# Substitutions in a minibinder against ZapA

The target is cell division protein ZapA from unclassified Candidatus Bathyarchaeota.

Target sequence: MAEEIKPSYQAHKVVIRGTVEGYNVASLEDLKKLAEELKRLESDLNALKERYEDLQRTLSATNSRLERLENFLRSFK

Starting binder sequence: PNAWARRKQAMAAGLGINSPPLRAEFASLEADVREVERKEALVAETARRVRRSLRRVINRVLEKNGKPPISQ

Structure prediction before any mutation:
């Protein structure tokens, strides 16, 4: 069985090397590409969370103002 | 109609009053609803971006395992 030595995961990061019987060792280039995509996904998830929370705050404030206006209007007869 | 439209119609029907202070308050609420709608659109657009990013990750893994990518 041929031994494979792969490039490092990233120039300034952990170097991952080796061949382990029973499963494939992913190339460091493949891991780098996957890590880049995971970082992009994480960024998009954080942006979604922030925008959803801001929407919830705005909706809550708007609903509160609407309720106060409804109560005010109901007080007129 | 949605919940917002129903609320506005109920307030208008309950008073039948069109005073300048009340008109100003309705205009302010209309602006608030537009802002909510704008933020809803931003959330929806961002969610589509998350889905695309997730698909890219999944397709990377599938490619690594010799499997065809998902198309959607």
């Amino acid at each position: 069985m041929a031994e494979e030595i792969k490039p490092s995961y990233q120039a300034h990061k952990v170097v991952i090397r080796g061949t382990v019987e029973g499963y494939n060792v992913a190339s460091l280039e493949d891991l780098k590409k996957l890590a880049e995509e995971l970082k992009r996904l994480e960024s998009d998830l954080n942006a979604l969370k922030e925008r959803y929370e801001d929407l919830q705050r705005t909706l809550s404030a708007t609903n509160s103002r609407l309720e106060r206006l409804e109560n005010f209007l109901r007080s007129f007869k | 109609p949605n919940a917002w439209a129903r609320r506005k119609q109920a307030m208008a029907a309950g008073l039948g009053i069109n005073s300048p202070p009340l008109r100003a308050e309705f205009a302010s609420l209309e602006a608030d609803v537009r802002e909510v709608e704008r933020k809803e659109a931003l959330v929806a657009e961002t969610a589509r971006r998350v889905r695309r990013s997730l698909r890219r990750v999944i397709n990377r893994v599938l490619e690594k395992n010799g499997k065809p990518p998902i198309s959607q």

All structures and outcomes here are computed predictions, not measurements.

## Mutant 1: V43->E

In terms of predicted binding, V43->E makes the binder far inferior to the starting design, our first template. V43, on the binder's second helix, rests against the target's R51 and L55, and with glutamate there the complex cannot be placed reliably. Burying a carboxylate beside a leucine probably costs more than the nearby arginine can repay. Valine stays.

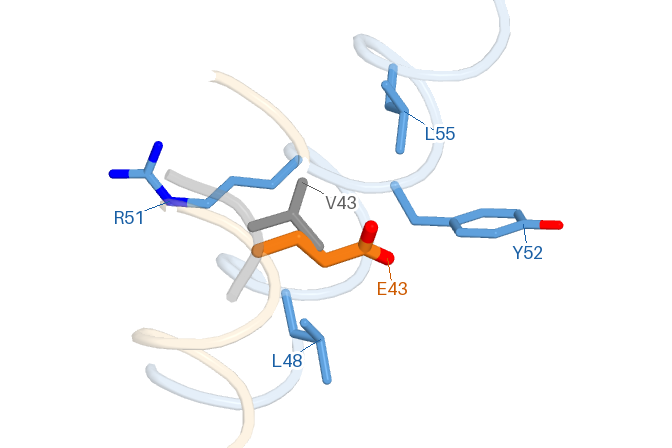
V43->E, with the old side chain in gray, the new one in orange, and target residues L48, R51, Y52 and L55 in blue. In every panel, a dashed line is a polar contact in that particular model; the text goes by what most predictions agree on, which may be fewer bonds.

## Mutant 2: L54->A

Predicted affinity after L54->A is essentially unchanged. Farther along helix 2, the binder's leucine meets the target's L41, and alanine still reaches it. The extra bulk seems to add little, but with nothing gained the template keeps L54.

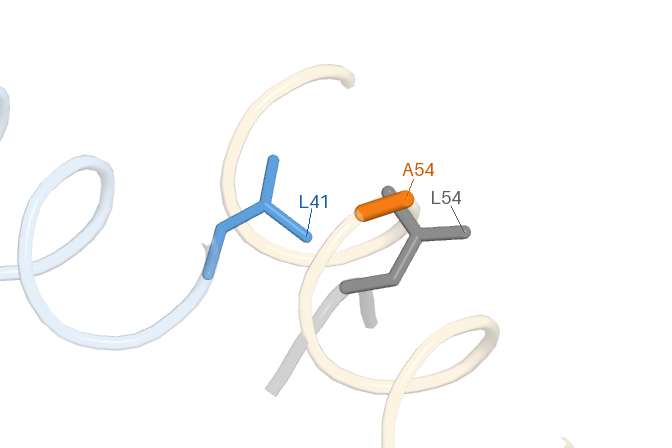
L54->A beside target residue L41.

## Mutant 3: K39->N

With K39->N, modelled binding goes down sharply. This helix 2 lysine lies along the target's D54, L55 and T58, forming a salt bridge to D54 and a hydrogen bond to T58. Asparagine is shorter and neutral, which may be why the mutant has no dependable binding arrangement. The substitution is dropped.

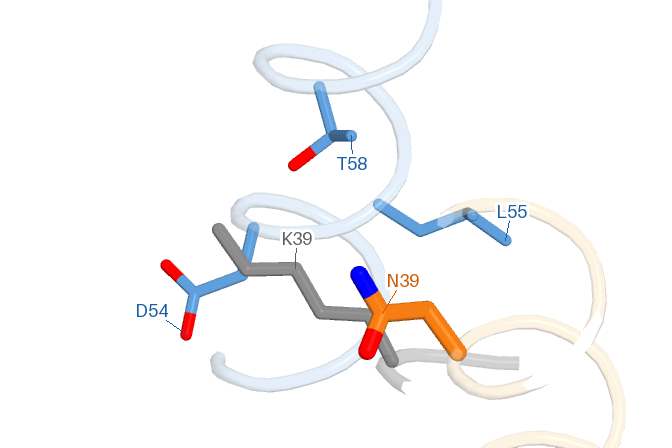
K39->N with target residues D54, L55 and T58.

## Mutant 4: K8->L

Due to K8->L, the predicted interaction is greatly reinforced. The lysine, on the binder's first helix, has no lasting contact, whereas leucine settles among the target's L66, L69, E70 and L73. A nonpolar side chain suits this leucine-rich patch and appears to anchor the helix.

The binder's P1 now reaches target L59, and its W4 meets target E67 and hydrogen-bonds to E70, although binder D32 leaves target T62. This mutant becomes the template.

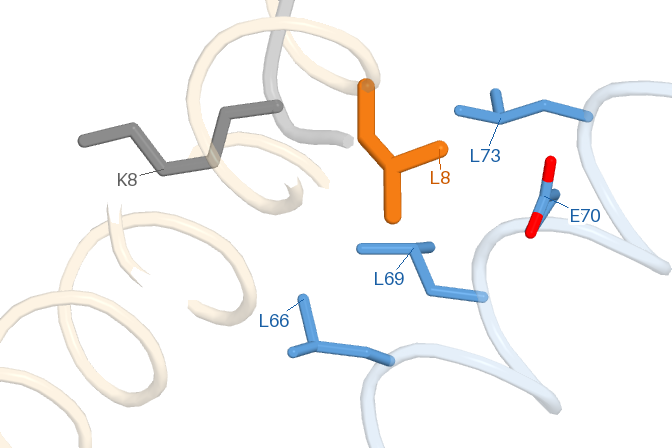
K8->L with target residues L66, L69, E70 and L73, the old binder laid onto the new pose.

## Mutant 5: K39->T

For binding the target, K39->T is expected to make the binder far inferior to the new template. Like asparagine, threonine leaves the docking uncertain. Neither can reproduce the salt bridge to target D54 or lysine's long reach along L55, so charge, length or both probably matter. K39 is retained.

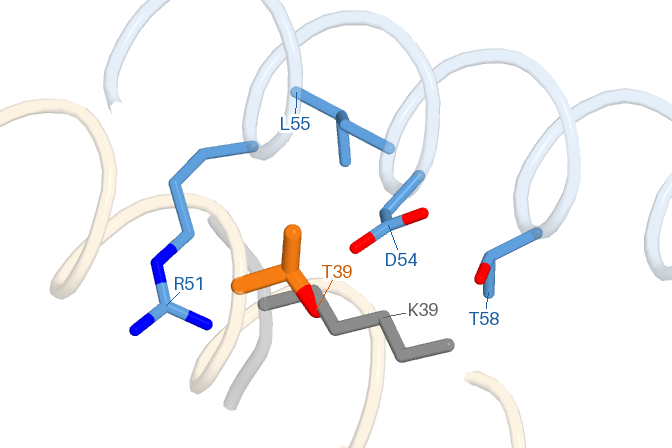
K39->T with target residues R51, D54, L55 and T58.

## Mutant 6: R60->M

Computed affinity after R60->M is reduced. Near the end of helix 2, methionine preserves the arginine's packing against target K33, L34 and E37 but cannot form its salt bridge to E37. The binder's R56 picks up a bridge to that glutamate, apparently without making up the loss. The template keeps R60.

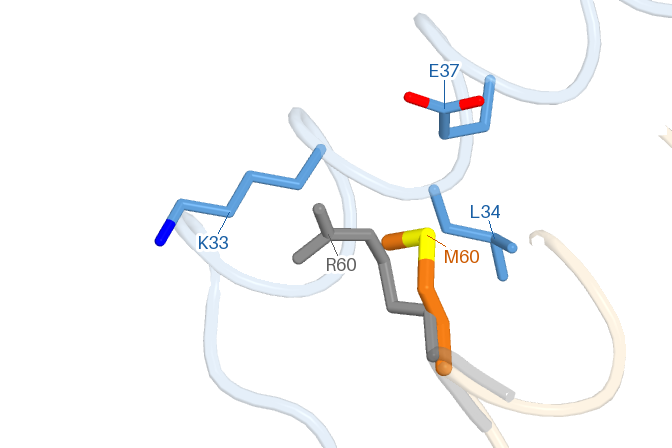
R60->M with target residues K33, L34 and E37.

## Mutant 7: V57->P

With V57->P, predicted binding stays about where it is. Valine touches target E37 and L38, while proline keeps only E37, and the binder's R60 loses its packing against target L34 and E37. Since proline also tends to disturb helices, the contacts do not explain this tolerance in helix 2. The substitution is not carried forward.

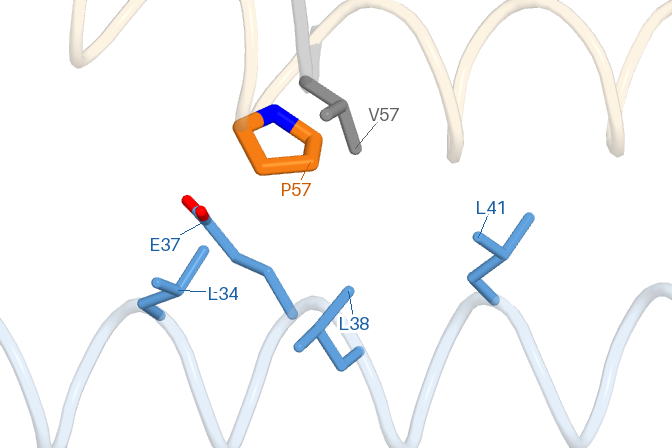
V57->P with target residues L34, E37, L38 and L41.

## Mutant 8: F26->L

F26->L undermines the modelled interaction. Early in helix 2, the phenylalanine ring leans on target L69, which the smaller leucine only grazes. Binder L29 gains target R65, but the binder's P1 loses target L59 and its W4 loses target N63 and E67. The ring may therefore help seat helix 1 as well, and it stays.

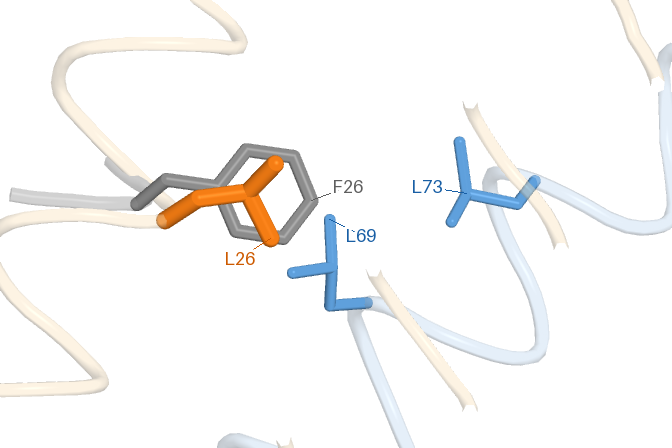
F26->L with target residues L69 and L73.

## Mutant 9: L8->N

In predicted binding, L8->N leaves the binder far inferior to the template. Asparagine gives up the hold on target L66, L69, E70 and L73, and the binder's P1 and W4 lose packing too. New contacts from binder L29 and D32 do not compensate. Lysine and asparagine both fail to engage this patch, suggesting that it needs a hydrophobic partner. L8 remains.

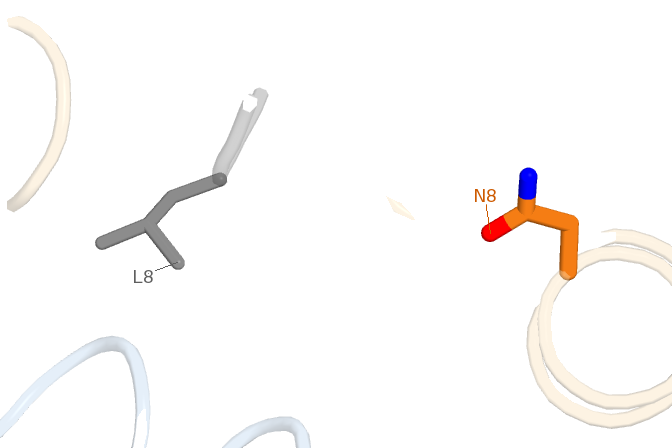
L8->N, with the old binder laid onto the new pose.

## Mutant 10: L15->R

Expected affinity after L15->R is about the same. This helix 1 leucine only brushes target L73 and F76. Arginine donates a hydrogen bond to the backbone of L73 but also brings its positive charge near the target's R74, and the two effects may cancel. The template is unchanged.

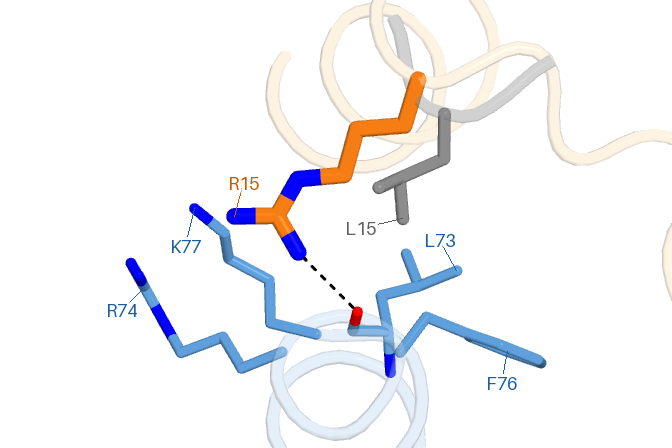
L15->R with target residues L73, R74, F76 and K77.

## Mutant 11: W4->K

With W4->K, computed binding holds roughly steady. Early in helix 1, tryptophan covers target N63, L66 and E67 and hydrogen-bonds to E70. Lysine keeps L66 and forms a salt bridge to E70, while binder L29 and V43 gain target R65 and Y52, respectively. Charge pairing plausibly offsets the lost ring surface. W4 is kept.

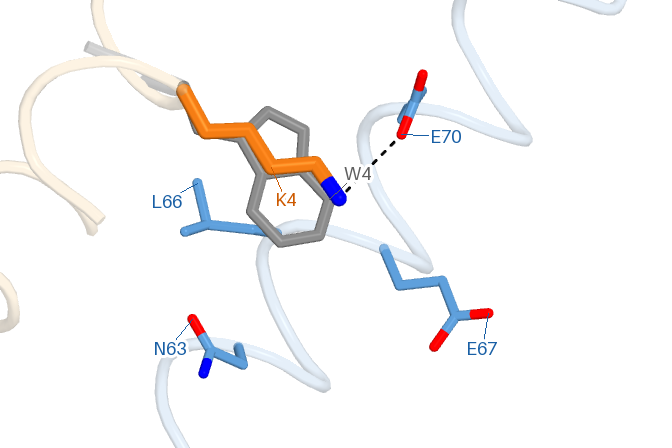
W4->K with target residues N63, L66, E67 and E70.

## Mutant 12: P1->F

Due to P1->F, the predicted interaction is severely undermined. Proline, in the loop at the binder's N-terminus, touches target L59, and phenylalanine extends that packing to T62 and L66. These contacts do not account for the decline, a reminder that a larger footprint need not mean a better design. Proline stays.

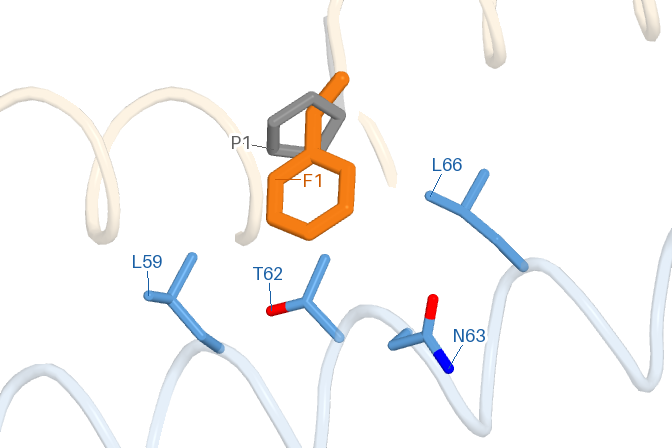
P1->F with target residues L59, T62, N63 and L66.

## Mutant 13: L15->Y

As a partner for the target, the L15->Y mutant is predicted to be far inferior to the template. Tyrosine replaces leucine's glancing contact with packing against target L73 and R74 and a hydrogen bond to R74.

Elsewhere, however, binder W4 trades target E67 and its hydrogen bond to E70 for L59, which binder P1 loses. The binder's R7 and M11 pick up target L66 and E70, respectively. Accommodating the ring seems to shift helix 1 into a poorer position, and the substitution is dropped.

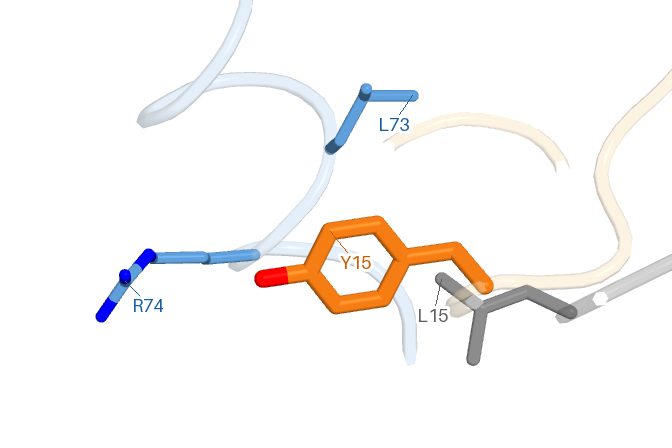
L15->Y with target residues L73 and R74, the old binder laid onto the new pose.

## Mutant 14: A47->W

Modelled affinity after A47->W is effectively unchanged. The binder's A47, midway along helix 2, sits against target L48, and tryptophan finds no additional partner. There seems to be room for the ring but little for it to do, so the template keeps alanine.

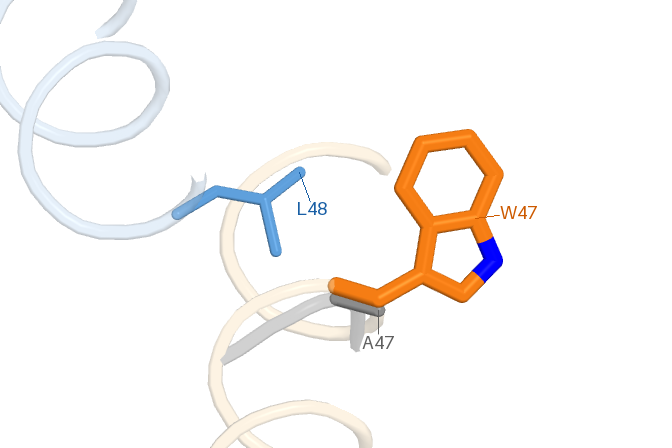
A47->W beside target residue L48.

## Mutant 15: M11->F

With M11->F, predicted binding goes down. On helix 1, methionine lies against target L73 and R74, whereas phenylalanine makes no persistent contact. The binder's P1 and W4 also lose packing, although its D32 regains target T62. A flexible chain probably fits this surface better than a rigid ring. M11 is retained.

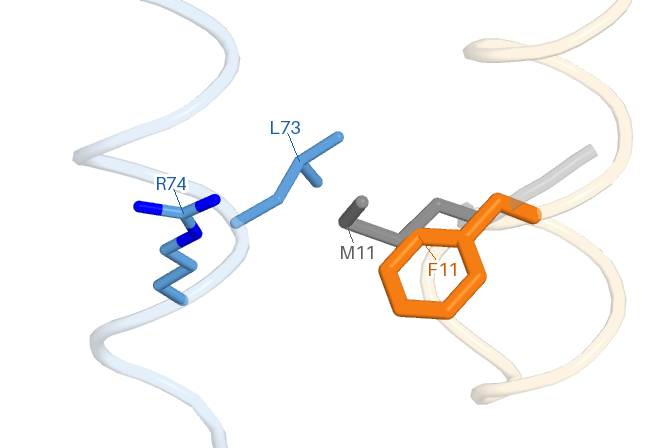
M11->F with target residues L73 and R74.

## Mutant 16: W4->R

W4->R leaves the computed interaction about as strong as before. Like lysine, arginine gives up target N63 and E67, keeps L66, and turns the hydrogen bond to E70 into a salt bridge. Reaching L66 while offering E70 a polar partner may be what counts here. The template stays as it is.

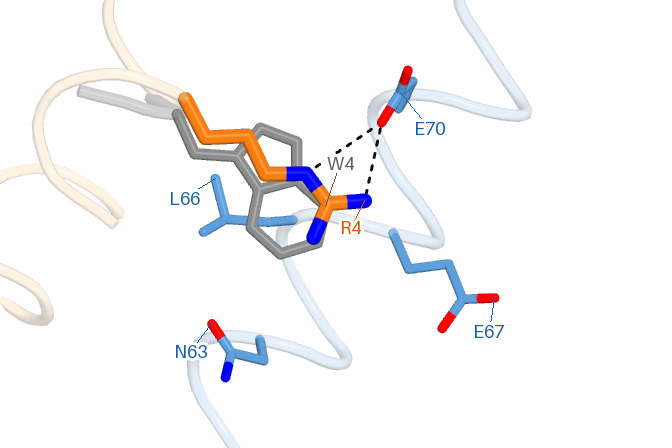
W4->R with target residues N63, L66, E67 and E70.

## Mutant 17: V36->N

In terms of predicted binding, V36->N makes the binder superior to the template. On helix 2, valine rests against target T58 and L59. Asparagine preserves that packing and adds hydrogen bonds to T58 and T62, a likely source of the gain, since an amide pairs well with threonine hydroxyls.

Binder L29 and V43 also gain target R65 and Y52, respectively. The binder's P1 loses target L59, and its K39 releases target T58 while keeping the bridge to D54. This mutant becomes the template.

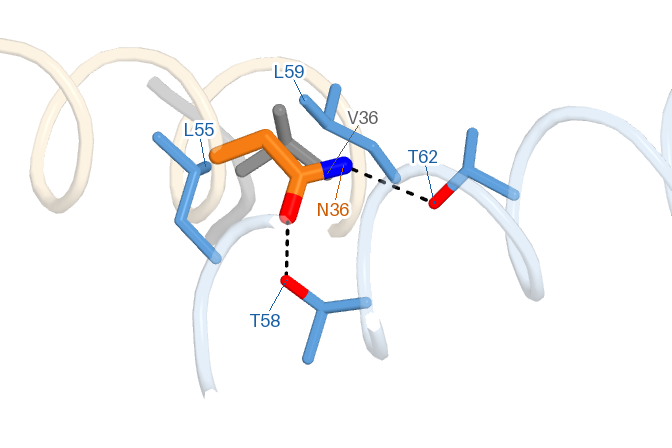
V36->N with target residues L55, T58, L59 and T62.

## Mutant 18: A12->L

Predicted affinity after A12->L is reduced. This helix 1 alanine fits against target L73, which leucine, despite its size, scarcely reaches. Binder W4 loses target E67 and its hydrogen bond to E70, and binder L8 loses target L66, though binder R7 gains a salt bridge to target E70. The added bulk may wedge the helix away. Alanine stays.

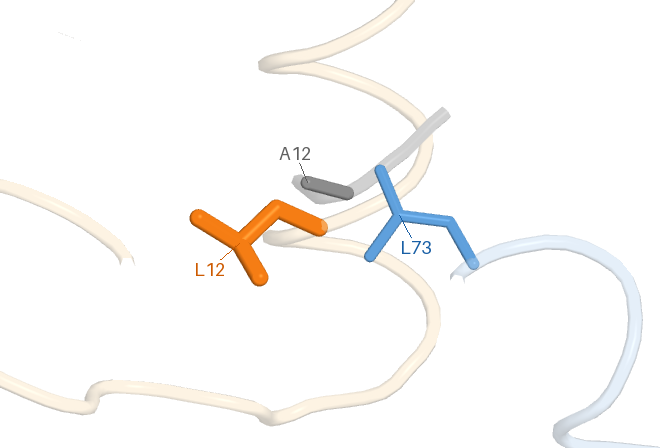
A12->L beside target residue L73.

## Mutant 19: L42->W

Due to L42->W, the modelled interaction is strongly undermined. On helix 2, leucine lies along target R51. Tryptophan only skims that arginine, and the binder's T46 loses its packing against it too. The bulky ring probably disrupts the fit around R51, so the template keeps L42.

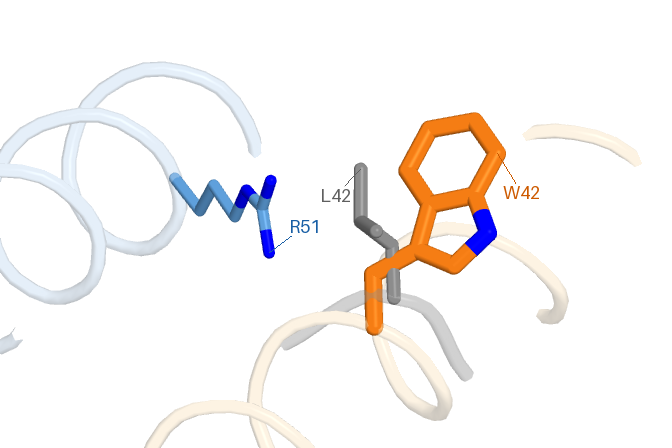
L42->W beside target residue R51.

## The final design and what the target favors

The best design is K8->L/V36->N, which has a confidently modelled interface and is predicted to bind far better than the start.

Final binder sequence: PNAWARRLQAMAAGLGINSPPLRAEFASLEADVRENERKEALVAETARRVRRSLRRVINRVLEKNGKPPISQ

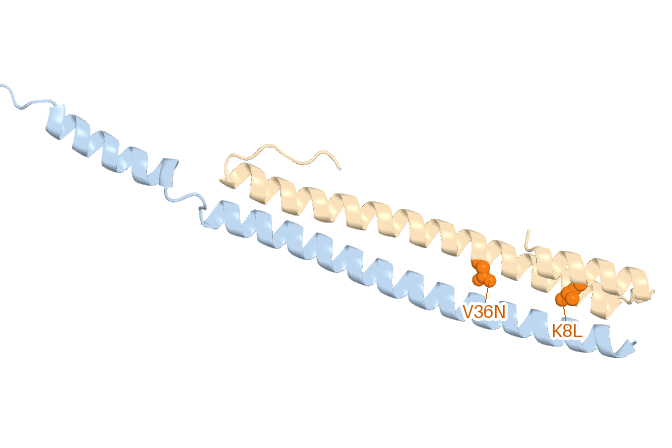
The final complex, with the target in pale blue, the binder in pale orange, and the side chains from K8->L/V36->N as orange spheres.

On binder helix 1, the predictions favor a hydrophobic anchor, leucine at position 8, against the target's L66, L69 and L73. Around it, the binder does best with flexible methionine at 11, small alanine at 12 and, from helix 2, phenylalanine at 26. Position 4 accepts tryptophan, lysine or arginine facing target E70.

Along helix 2, they favor chemistry matched to each stretch of the target: asparagine at 36 for target T58 and T62, lysine at 39 for target D54, aliphatic residues at 42 and 43 against target R51, and arginine at 60 for target E37. Binder positions 47, 54 and 57 each tolerate the one substitution tried.

The predictions argue against polar residues at binder position 8, a negative charge at 43, neutral replacements at 39 or 60, and a smaller side chain at 26. They also disfavor added bulk at 12 and aromatic rings at 1, 11, 15 or 42, even where a ring makes new contacts.